The target is a PIN domain ribonuclease of the VapC toxin family, from Pseudomonadota. The binder's site on it is mostly helical, with a hydrophobic patch bordered by charged side chains.

Target sequence: MAFVVDNSVVVGWHLSSQTTAYSDSVLKAMVTNTAHVPGLWVLEFSNVMRKALLAKKITQSRCQEIFLMQKSLALSVHPDVSDPAENLALAMRYQLSSYDAAYLELAMRLHLPVATSDGALRDASVAAGVGVFTPK

Starting design, a 94-residue minibinder: SFVYGNVSDDNRRRLETLSVFANRLVRMAESGAEREELEKLAEELKNEVAEILSEEGDVKRQRVVLRPGRLELSFTVELGPDEVKEVEVIFERN

Folding the sequences together gives this model.
């Protein structure tokens, strides 16, 4: 099986302060599934790590370990929509941020459910017909 | 780092995915997380590994030991009527 995964879920795999039962259930599902993210995920994940380093919540050594472990997971990065008008149209239609709209667009393009605990992205995923990934 | 003894190549990659979960658990143990929560998470991880190994044979004996910086899982897997293997999965920080 496959799914599009929200950055906050990925962060919850590594940073215990942001771990939830849902993020762990999605991580366990990675044993037999591939995950997909839009290109902007690279910036979002890097920026979370940057903030954590600046706040001294993780060391440089821990950050390098996180990147190595993340690289070993079956996660595919996809190009974003290049037209900002298309992104905005989707964001307005489903009442999302432009960032969340990139995740929804990818899910629609790949015909895959979205793994997210964010209420807005969850509701939009249902409304758009791609659904929410519910691990067992 | 982690060590896998006597597992198929197909299952090795699945175990690598679980190393993310194991690494976080080992770090929580080092930072003094509640013992009851650690035991629950370690049991969950053990069950996930057992499920992976069940594709190789009938999993008979399962044991988990959580130590500072290290998680050790041990299994007895019955491959057939007279064929049994011992599997040890070790997740170790650094």
């Amino acid at each position: 099986m496959a799914f599009v995964v929200d950055n906050s879920v990925v962060v919850g795999w590594h940073l215990s302060s942001q771990t939830t039962a849902y993020s762990d259930s999605v991580l366990k599902a990675m044993v037999t599934n591939t995950a997909h993210v839009p290109g902007l995920w690279v910036l979002e994940f890097s920026n979370v790590m940057r903030k954590a380093l600046l706040a001294k919540k993780i060391t440089q050594s821990r950050c390098q370990e996180i990147f190595l472990m993340q690289k070993s997971l079956a996660l595919s990065v996809h190009p974003d929509v290049s037209d900002p008008a298309e992104n905005l149209a989707l964001a307005m239609r489903y009442q999302l941020s432009s960032y969340d709209a990139a995740y929804l667009e990818l899910a629609m393009r790949l015909h895959l459910p979205v793994a997210t605990s964010d209420g807005a992205l969850r509701d939009a995923s249902v409304a758009a017909g791609v659904g929410v990934f519910t691990p067992k | 780092s982690f060590v896998y003894g006597n597992v198929s190549d197909d299952n090795r990659r699945r175990l690598e995915t679980l190393s993310v979960f194991a690494n976080r658990l080992v770090r929580m143990a080092e930072s003094g997380a509640e013992r009851e929560e650690l035991e629950k998470l370690a049991e969950e991880l053990k069950n996930e590994v057992a499920e992976i190994l069940s594709e190789e044979g009938d999993v008979k004996r399962q044991r988990v030991v959580l130590r500072p910086g290290r998680l050790e899982l041990s299994f007895t897997v019955e491959l057939g009527p007279d064929e049994v293997k011992e599997v040890e999965v070790i997740f170790e920080r650094n």

The target's patch includes Leu27, Met30, Val31, Met69 and Leu73, and its charged neighbours are Asp24, Lys28, Arg62 and Glu65. The binder meets this surface mainly through its first helix, with further contacts from its second. All structures and all shifts in binding described here come from computation, and none has been checked by experiment. Each candidate makes one mutation in the parent, the best binder so far.

Binder Arg27, in the first helix, forms a salt bridge with target Glu65 and lies against the like-charged target Arg62. What does Arg27→Glu do?

Prediction: The candidate ranks far worse, and the parent stays. It has no reliably modelled position on the target, so its contacts cannot be read. Glutamate might suit Arg62, but it probably turns the attraction to Glu65 into repulsion.

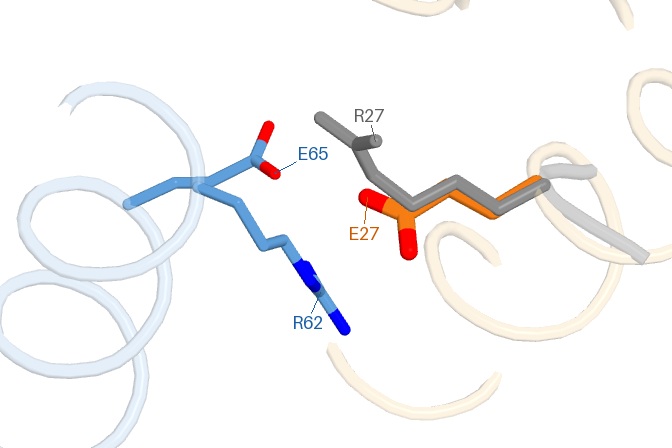
Arg27→Glu is shown with the old side chain in gray, the new one in orange, and target Arg62 and Glu65 in blue. Each close-up shows one of several predicted models, with close polar atoms joined by dashes; the text follows the consensus of the predictions, so the two can differ.

Binder Val65, in the first strand, has no lasting contact with the target. How does Val65→Ile fare?

Prediction: Predicted binding is improved, and this candidate becomes the parent. Isoleucine makes no steady contact either, but salt bridges appear from binder Glu48 to target Lys28 and from binder Arg93 to target Glu65, while binder Arg24 lets go of target Ser16 and Thr19. The larger side chain may act indirectly, by adjusting the binder's own packing.

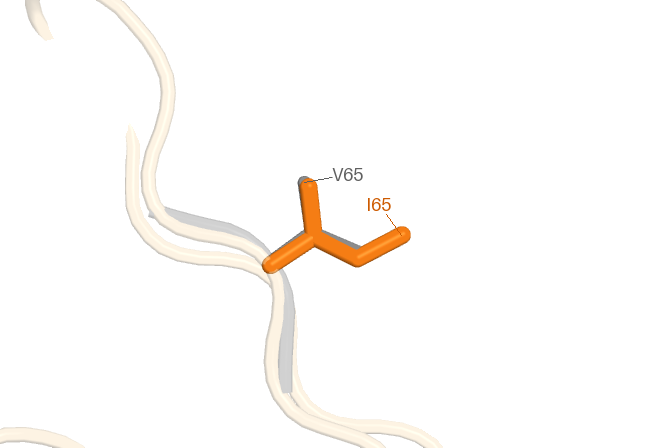
Val65→Ile is shown, with no target residue near enough to draw.

In the first helix, binder Asn23 hydrogen-bonds to target Arg62 and Glu65 and touches target Met69. What follows from Asn23→Phe?

Prediction: The modelled interface deteriorates, so asparagine remains. The ring still meets Met69 but cannot form the hydrogen bonds, which appear to be worth more here than extra hydrophobic surface.

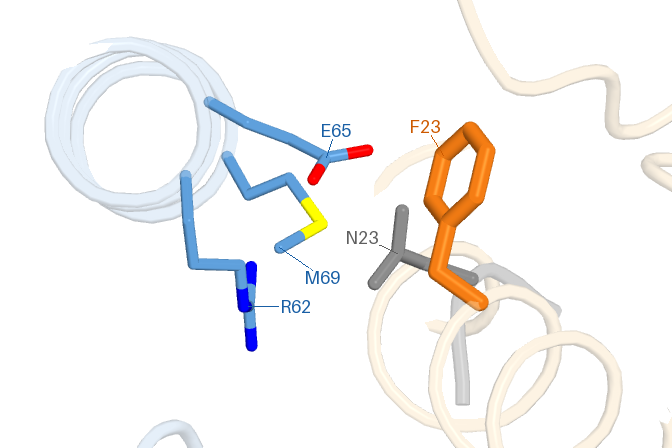
Asn23→Phe appears with target Arg62, Glu65 and Met69.

Binder Glu48, in the second helix, forms a salt bridge with target Lys28. What is the effect of Glu48→Ala?

Prediction: Predicted binding is greatly reduced, and the mutation is dropped. Alanine has no steady contact and the binder shifts. Binder Arg24 loses its hydrogen bond to the backbone of target Trp13, and binder Arg93 its bridge to target Glu65. This suggests that the pairing with Lys28 helps align the whole interface.

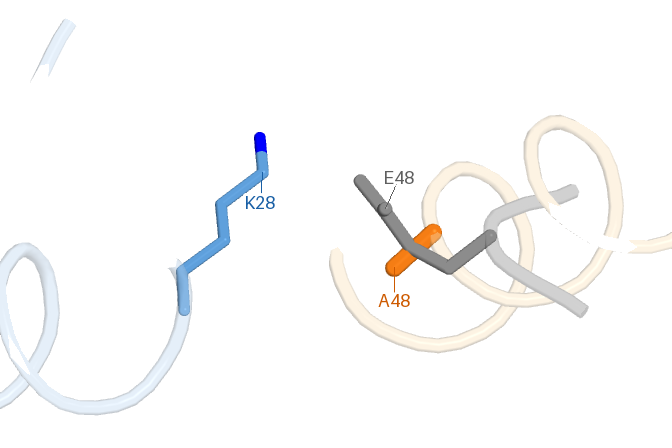
Glu48→Ala is drawn with target Lys28.

Binder Thr17, in the first helix, rests against target Met30, Val31 and Leu73. How does Thr17→Val compare?

Prediction: This candidate is predicted to bind better and becomes the parent. Valine keeps those contacts and adds target Leu27. It is close to threonine in shape but has a methyl in place of the hydroxyl, which likely spares the cost of burying a polar group among hydrophobic ones.

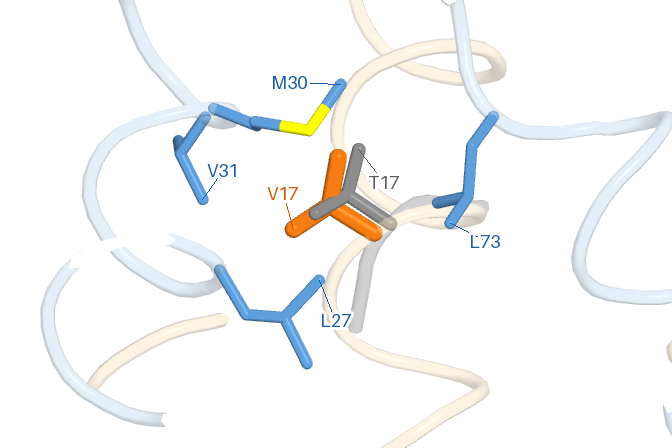
Thr17→Val is shown among target Leu27, Met30, Val31 and Leu73.

Binder Arg14, in the first helix, leans on target Val31. What happens with Arg14→Phe?

Prediction: It ranks worse and is set aside. The binder docks differently, with the phenylalanine against target Arg62, Glu65, Ile66 and Met69. Arginine may suit the original location because its flexible stem can cover Val31 while its charged tip stays near water.

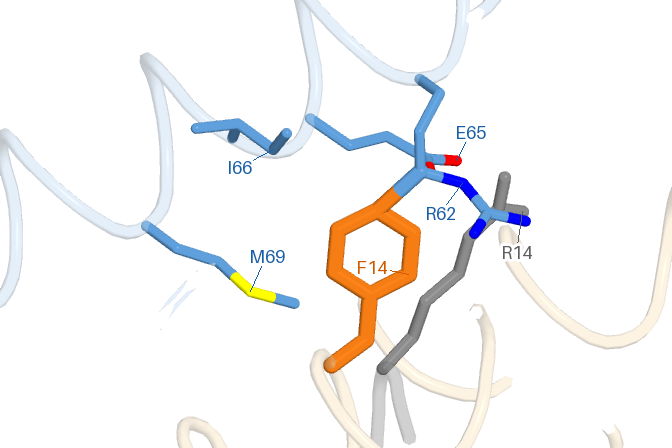
Arg14→Phe appears with target Arg62, Glu65, Ile66 and Met69.

In the second helix, binder Glu48 pairs with the positive charge of target Lys28. What does Glu48→Asn bring?

Prediction: The candidate is predicted to bind far worse, and glutamate stays. The binder takes up a different position, where asparagine only grazes target Leu68. As with alanine, the likely problem is a side chain lacking the charge and length to hold Lys28.

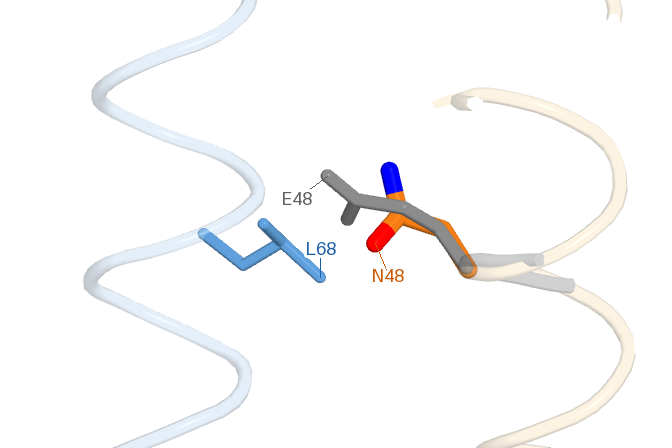
Glu48→Asn is drawn with target Leu68.

Binder Arg93, in a loop near the chain's end, bridges to target Glu65 while lying close to the positive target Arg62. How does Arg93→Gln fare?

Prediction: Predicted binding is reduced, and the parent is kept. Glutamine scarcely reaches Glu65, although binder Glu16 gains a hydrogen bond to target Ser72. The salt bridge apparently outweighs any repulsion from Arg62.

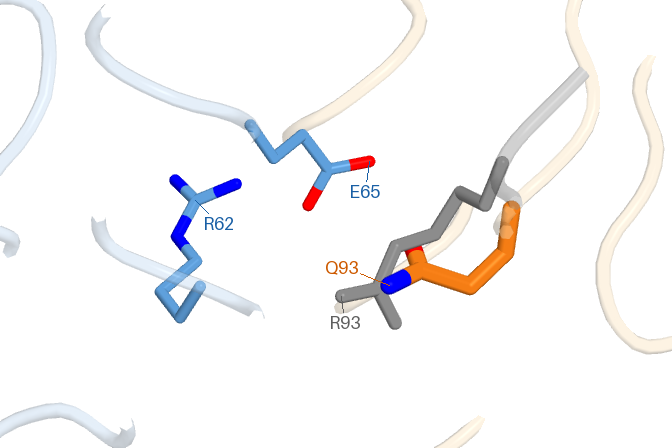
Arg93→Gln is shown beside target Arg62 and Glu65.

Binder Phe21, in the first helix, nestles against target Asp24, Leu27 and Lys28. What comes of Phe21→Arg?

Prediction: The modelled interface deteriorates sharply, so phenylalanine stays. Arginine touches Leu27 and Lys28, but brings its positive charge close to the lysine's. The binder shifts and, despite some new contacts elsewhere, its Glu48 loses target Lys28, its Val17 loses target Leu73 and its Ile52 loses target Val31. Both repulsion and the missing ring probably contribute.

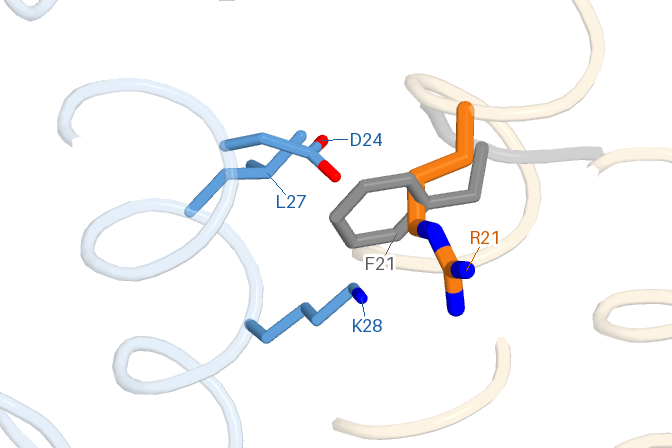
Phe21→Arg appears with target Asp24, Leu27 and Lys28.

The binder's loop residue Arg93 pairs with target Glu65, near target Arg62. What does Arg93→Asn do?

Prediction: It comes out behind in the prediction and is not kept. Asparagine makes only marginal contact with Glu65. Neither neutral amide replaces arginine, which points to a need for positive charge and reach.

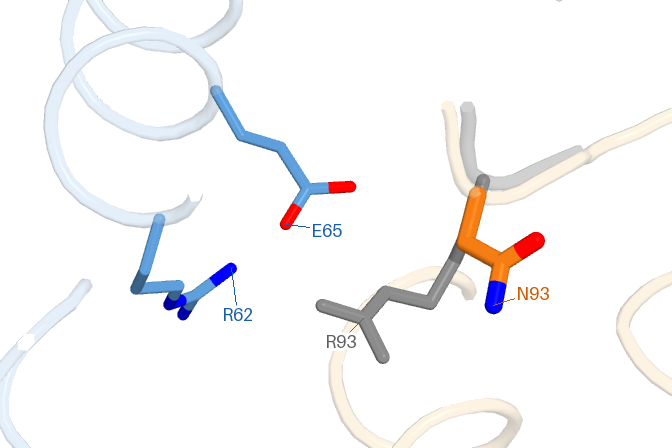
Arg93→Asn is drawn with target Arg62 and Glu65.

In the first helix, binder Arg14 lies against target Val31. How does Arg14→Tyr compare?

Prediction: Predicted binding is greatly reduced, and arginine remains. Tyrosine still touches Val31, and binder Val20 gains target Trp13, but binder Val17 parts from target Leu73 and binder Ile52 from target Val31. A rigid ring may disturb neighbouring packing that flexible arginine accommodates.

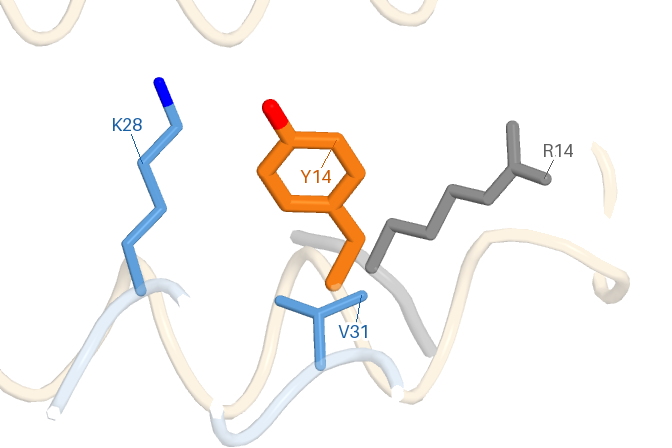
Arg14→Tyr is shown with target Lys28 and Val31.

The ring of binder Phe21 contacts target Asp24, Leu27 and Lys28. What is the effect of adding a hydroxyl with Phe21→Tyr?

Prediction: The candidate ranks far worse and is dropped. Tyrosine keeps Asp24 and Lys28 but loses Leu27. Among other changes, binder Glu48 loses its bridge to Lys28, while binder Arg24 regains target Ser16 and Thr19. The hydroxyl plausibly keeps the ring from seating against Leu27.

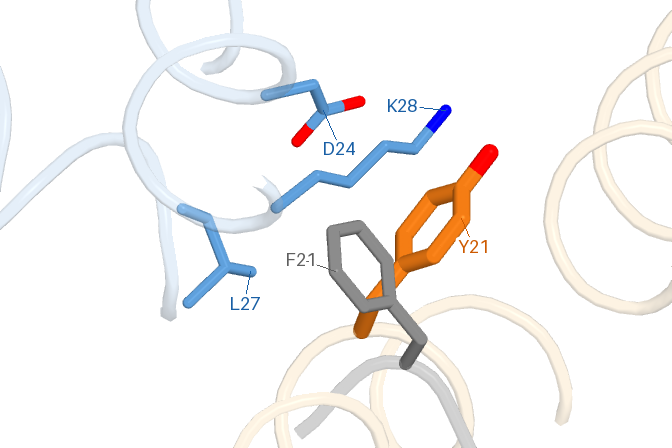
Phe21→Tyr appears beside target Asp24, Leu27 and Lys28.

Binder Glu16, in the first helix, touches target Ser72. What follows from the charge reversal Glu16→Arg?

Prediction: The modelled interface improves, and this candidate becomes the parent. Arginine touches the same Ser72, so the contacts do not explain the gain. A longer-range electrostatic effect is one possibility.

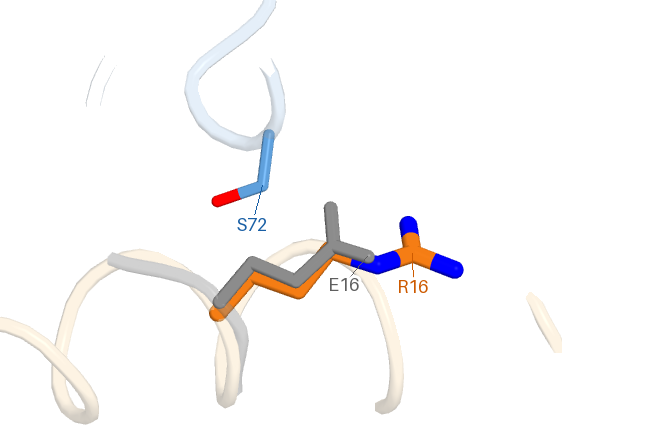
Glu16→Arg is drawn with target Ser72.

Binder Gln62, in the first strand, makes no persistent contact with the target. What happens with Gln62→Ala?

Prediction: Predicted binding is essentially unchanged, and the parent stays. Alanine does not engage the target either, which probably explains why trimming this side chain matters so little.

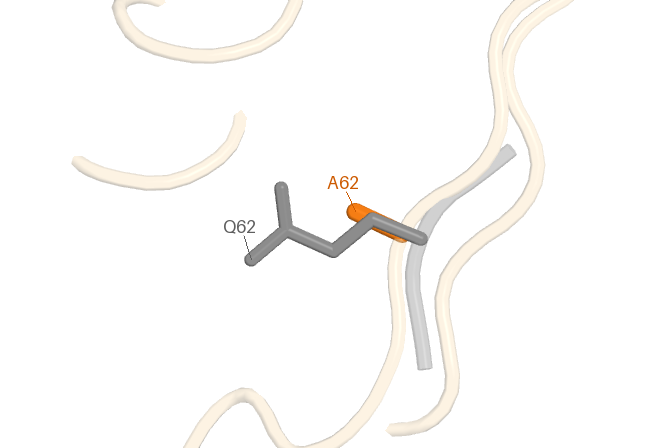
Gln62→Ala is shown, with no target residue within drawing range.

Binder Phe21 sits against target Asp24, Leu27 and Lys28. How does the larger ring of Phe21→Trp fare?

Prediction: It is predicted to bind far worse and is not carried forward. Tryptophan retains only Lys28. Binder Leu18 gains contact with target Val31, but binder Arg93 loses its bridge to target Glu65. Together with arginine and tyrosine, this suggests a spot suited to a nonpolar ring no bigger than phenylalanine's.

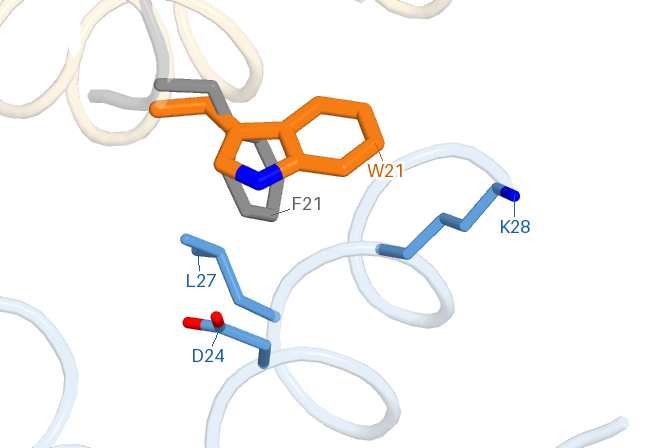
Phe21→Trp appears with target Asp24, Leu27 and Lys28.

In the current parent, binder Arg14 both touches target Val31 and hydrogen-bonds to its backbone. What does Arg14→Leu do?

Prediction: The candidate comes out far behind in the prediction, so arginine stays. The binder docks differently, and leucine finds no steady partner. Like the aromatic replacements, it lacks arginine's combination of a long, flexible stem and a charged, hydrogen-bonding tip, which may be what this position needs.

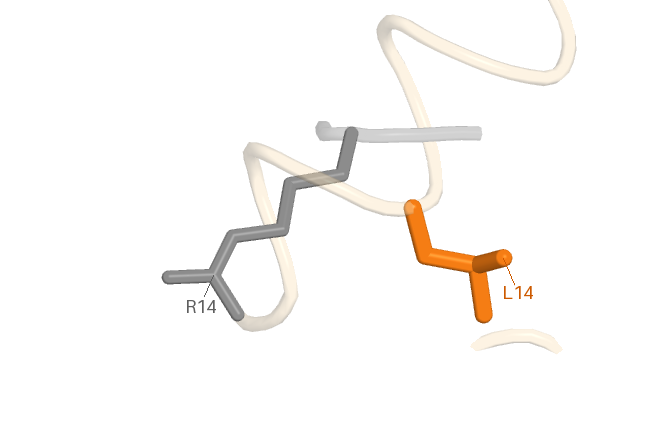
Arg14→Leu is shown, with no target residue close enough to include.

Binder Glu92, in the third strand, has no lasting target contact. What comes of Glu92→Arg?

Prediction: It ranks about the same, and the parent is kept. Arginine also finds no steady partner, so added positive charge does not seem to help at just any position.

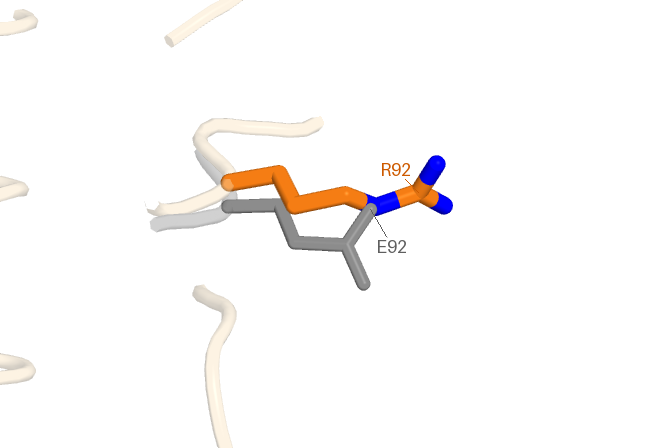
Glu92→Arg is shown, with no target residue nearby to draw.

The best design overall carries Val65→Ile, Thr17→Val and Glu16→Arg. It is predicted to bind far better than the starting design, and its interface is modelled with confidence.

Final sequence: SFVYGNVSDDNRRRLRVLSVFANRLVRMAESGAEREELEKLAEELKNEVAEILSEEGDVKRQRVILRPGRLELSFTVELGPDEVKEVEVIFERN

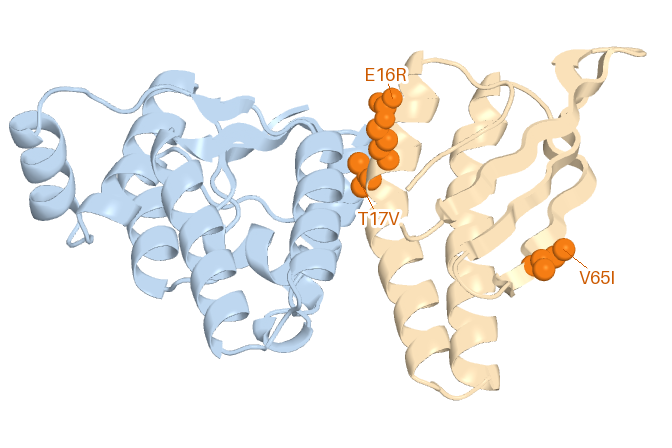
The whole final complex is shown with the target in pale blue, the binder in pale orange, and the side chains that differ from the start as orange spheres.

Against this target, the predictions favor a helix that lays closely fitting nonpolar side chains on the hydrophobic patch. Binder Val17 covers target Leu27, Met30, Val31 and Leu73, and binder Phe21 fits against target Asp24, Leu27 and Lys28. Binder Val20 and Ile52 extend this packing, though neither is varied here.

Around the patch, they favor specific polar partners: binder Glu48 for target Lys28, binder Arg93 for target Glu65, binder Asn23 for target Arg62 and Glu65, and binder Arg14 for the backbone of target Val31. Binder Arg24, also unvaried, engages target Asp24 and the Trp13 backbone. Arginine is preferred to glutamate at binder positions 16 and 27, although Arg27 no longer bridges to target Glu65 in the final model. Away from the interface, isoleucine at binder position 65 seems to help indirectly.

The predictions disfavor a larger or more polar side chain at binder position 21, aromatic residues or leucine at 14, phenylalanine in place of the hydrogen bonds at 23, and neutral replacements for the salt bridges at 48 and 93.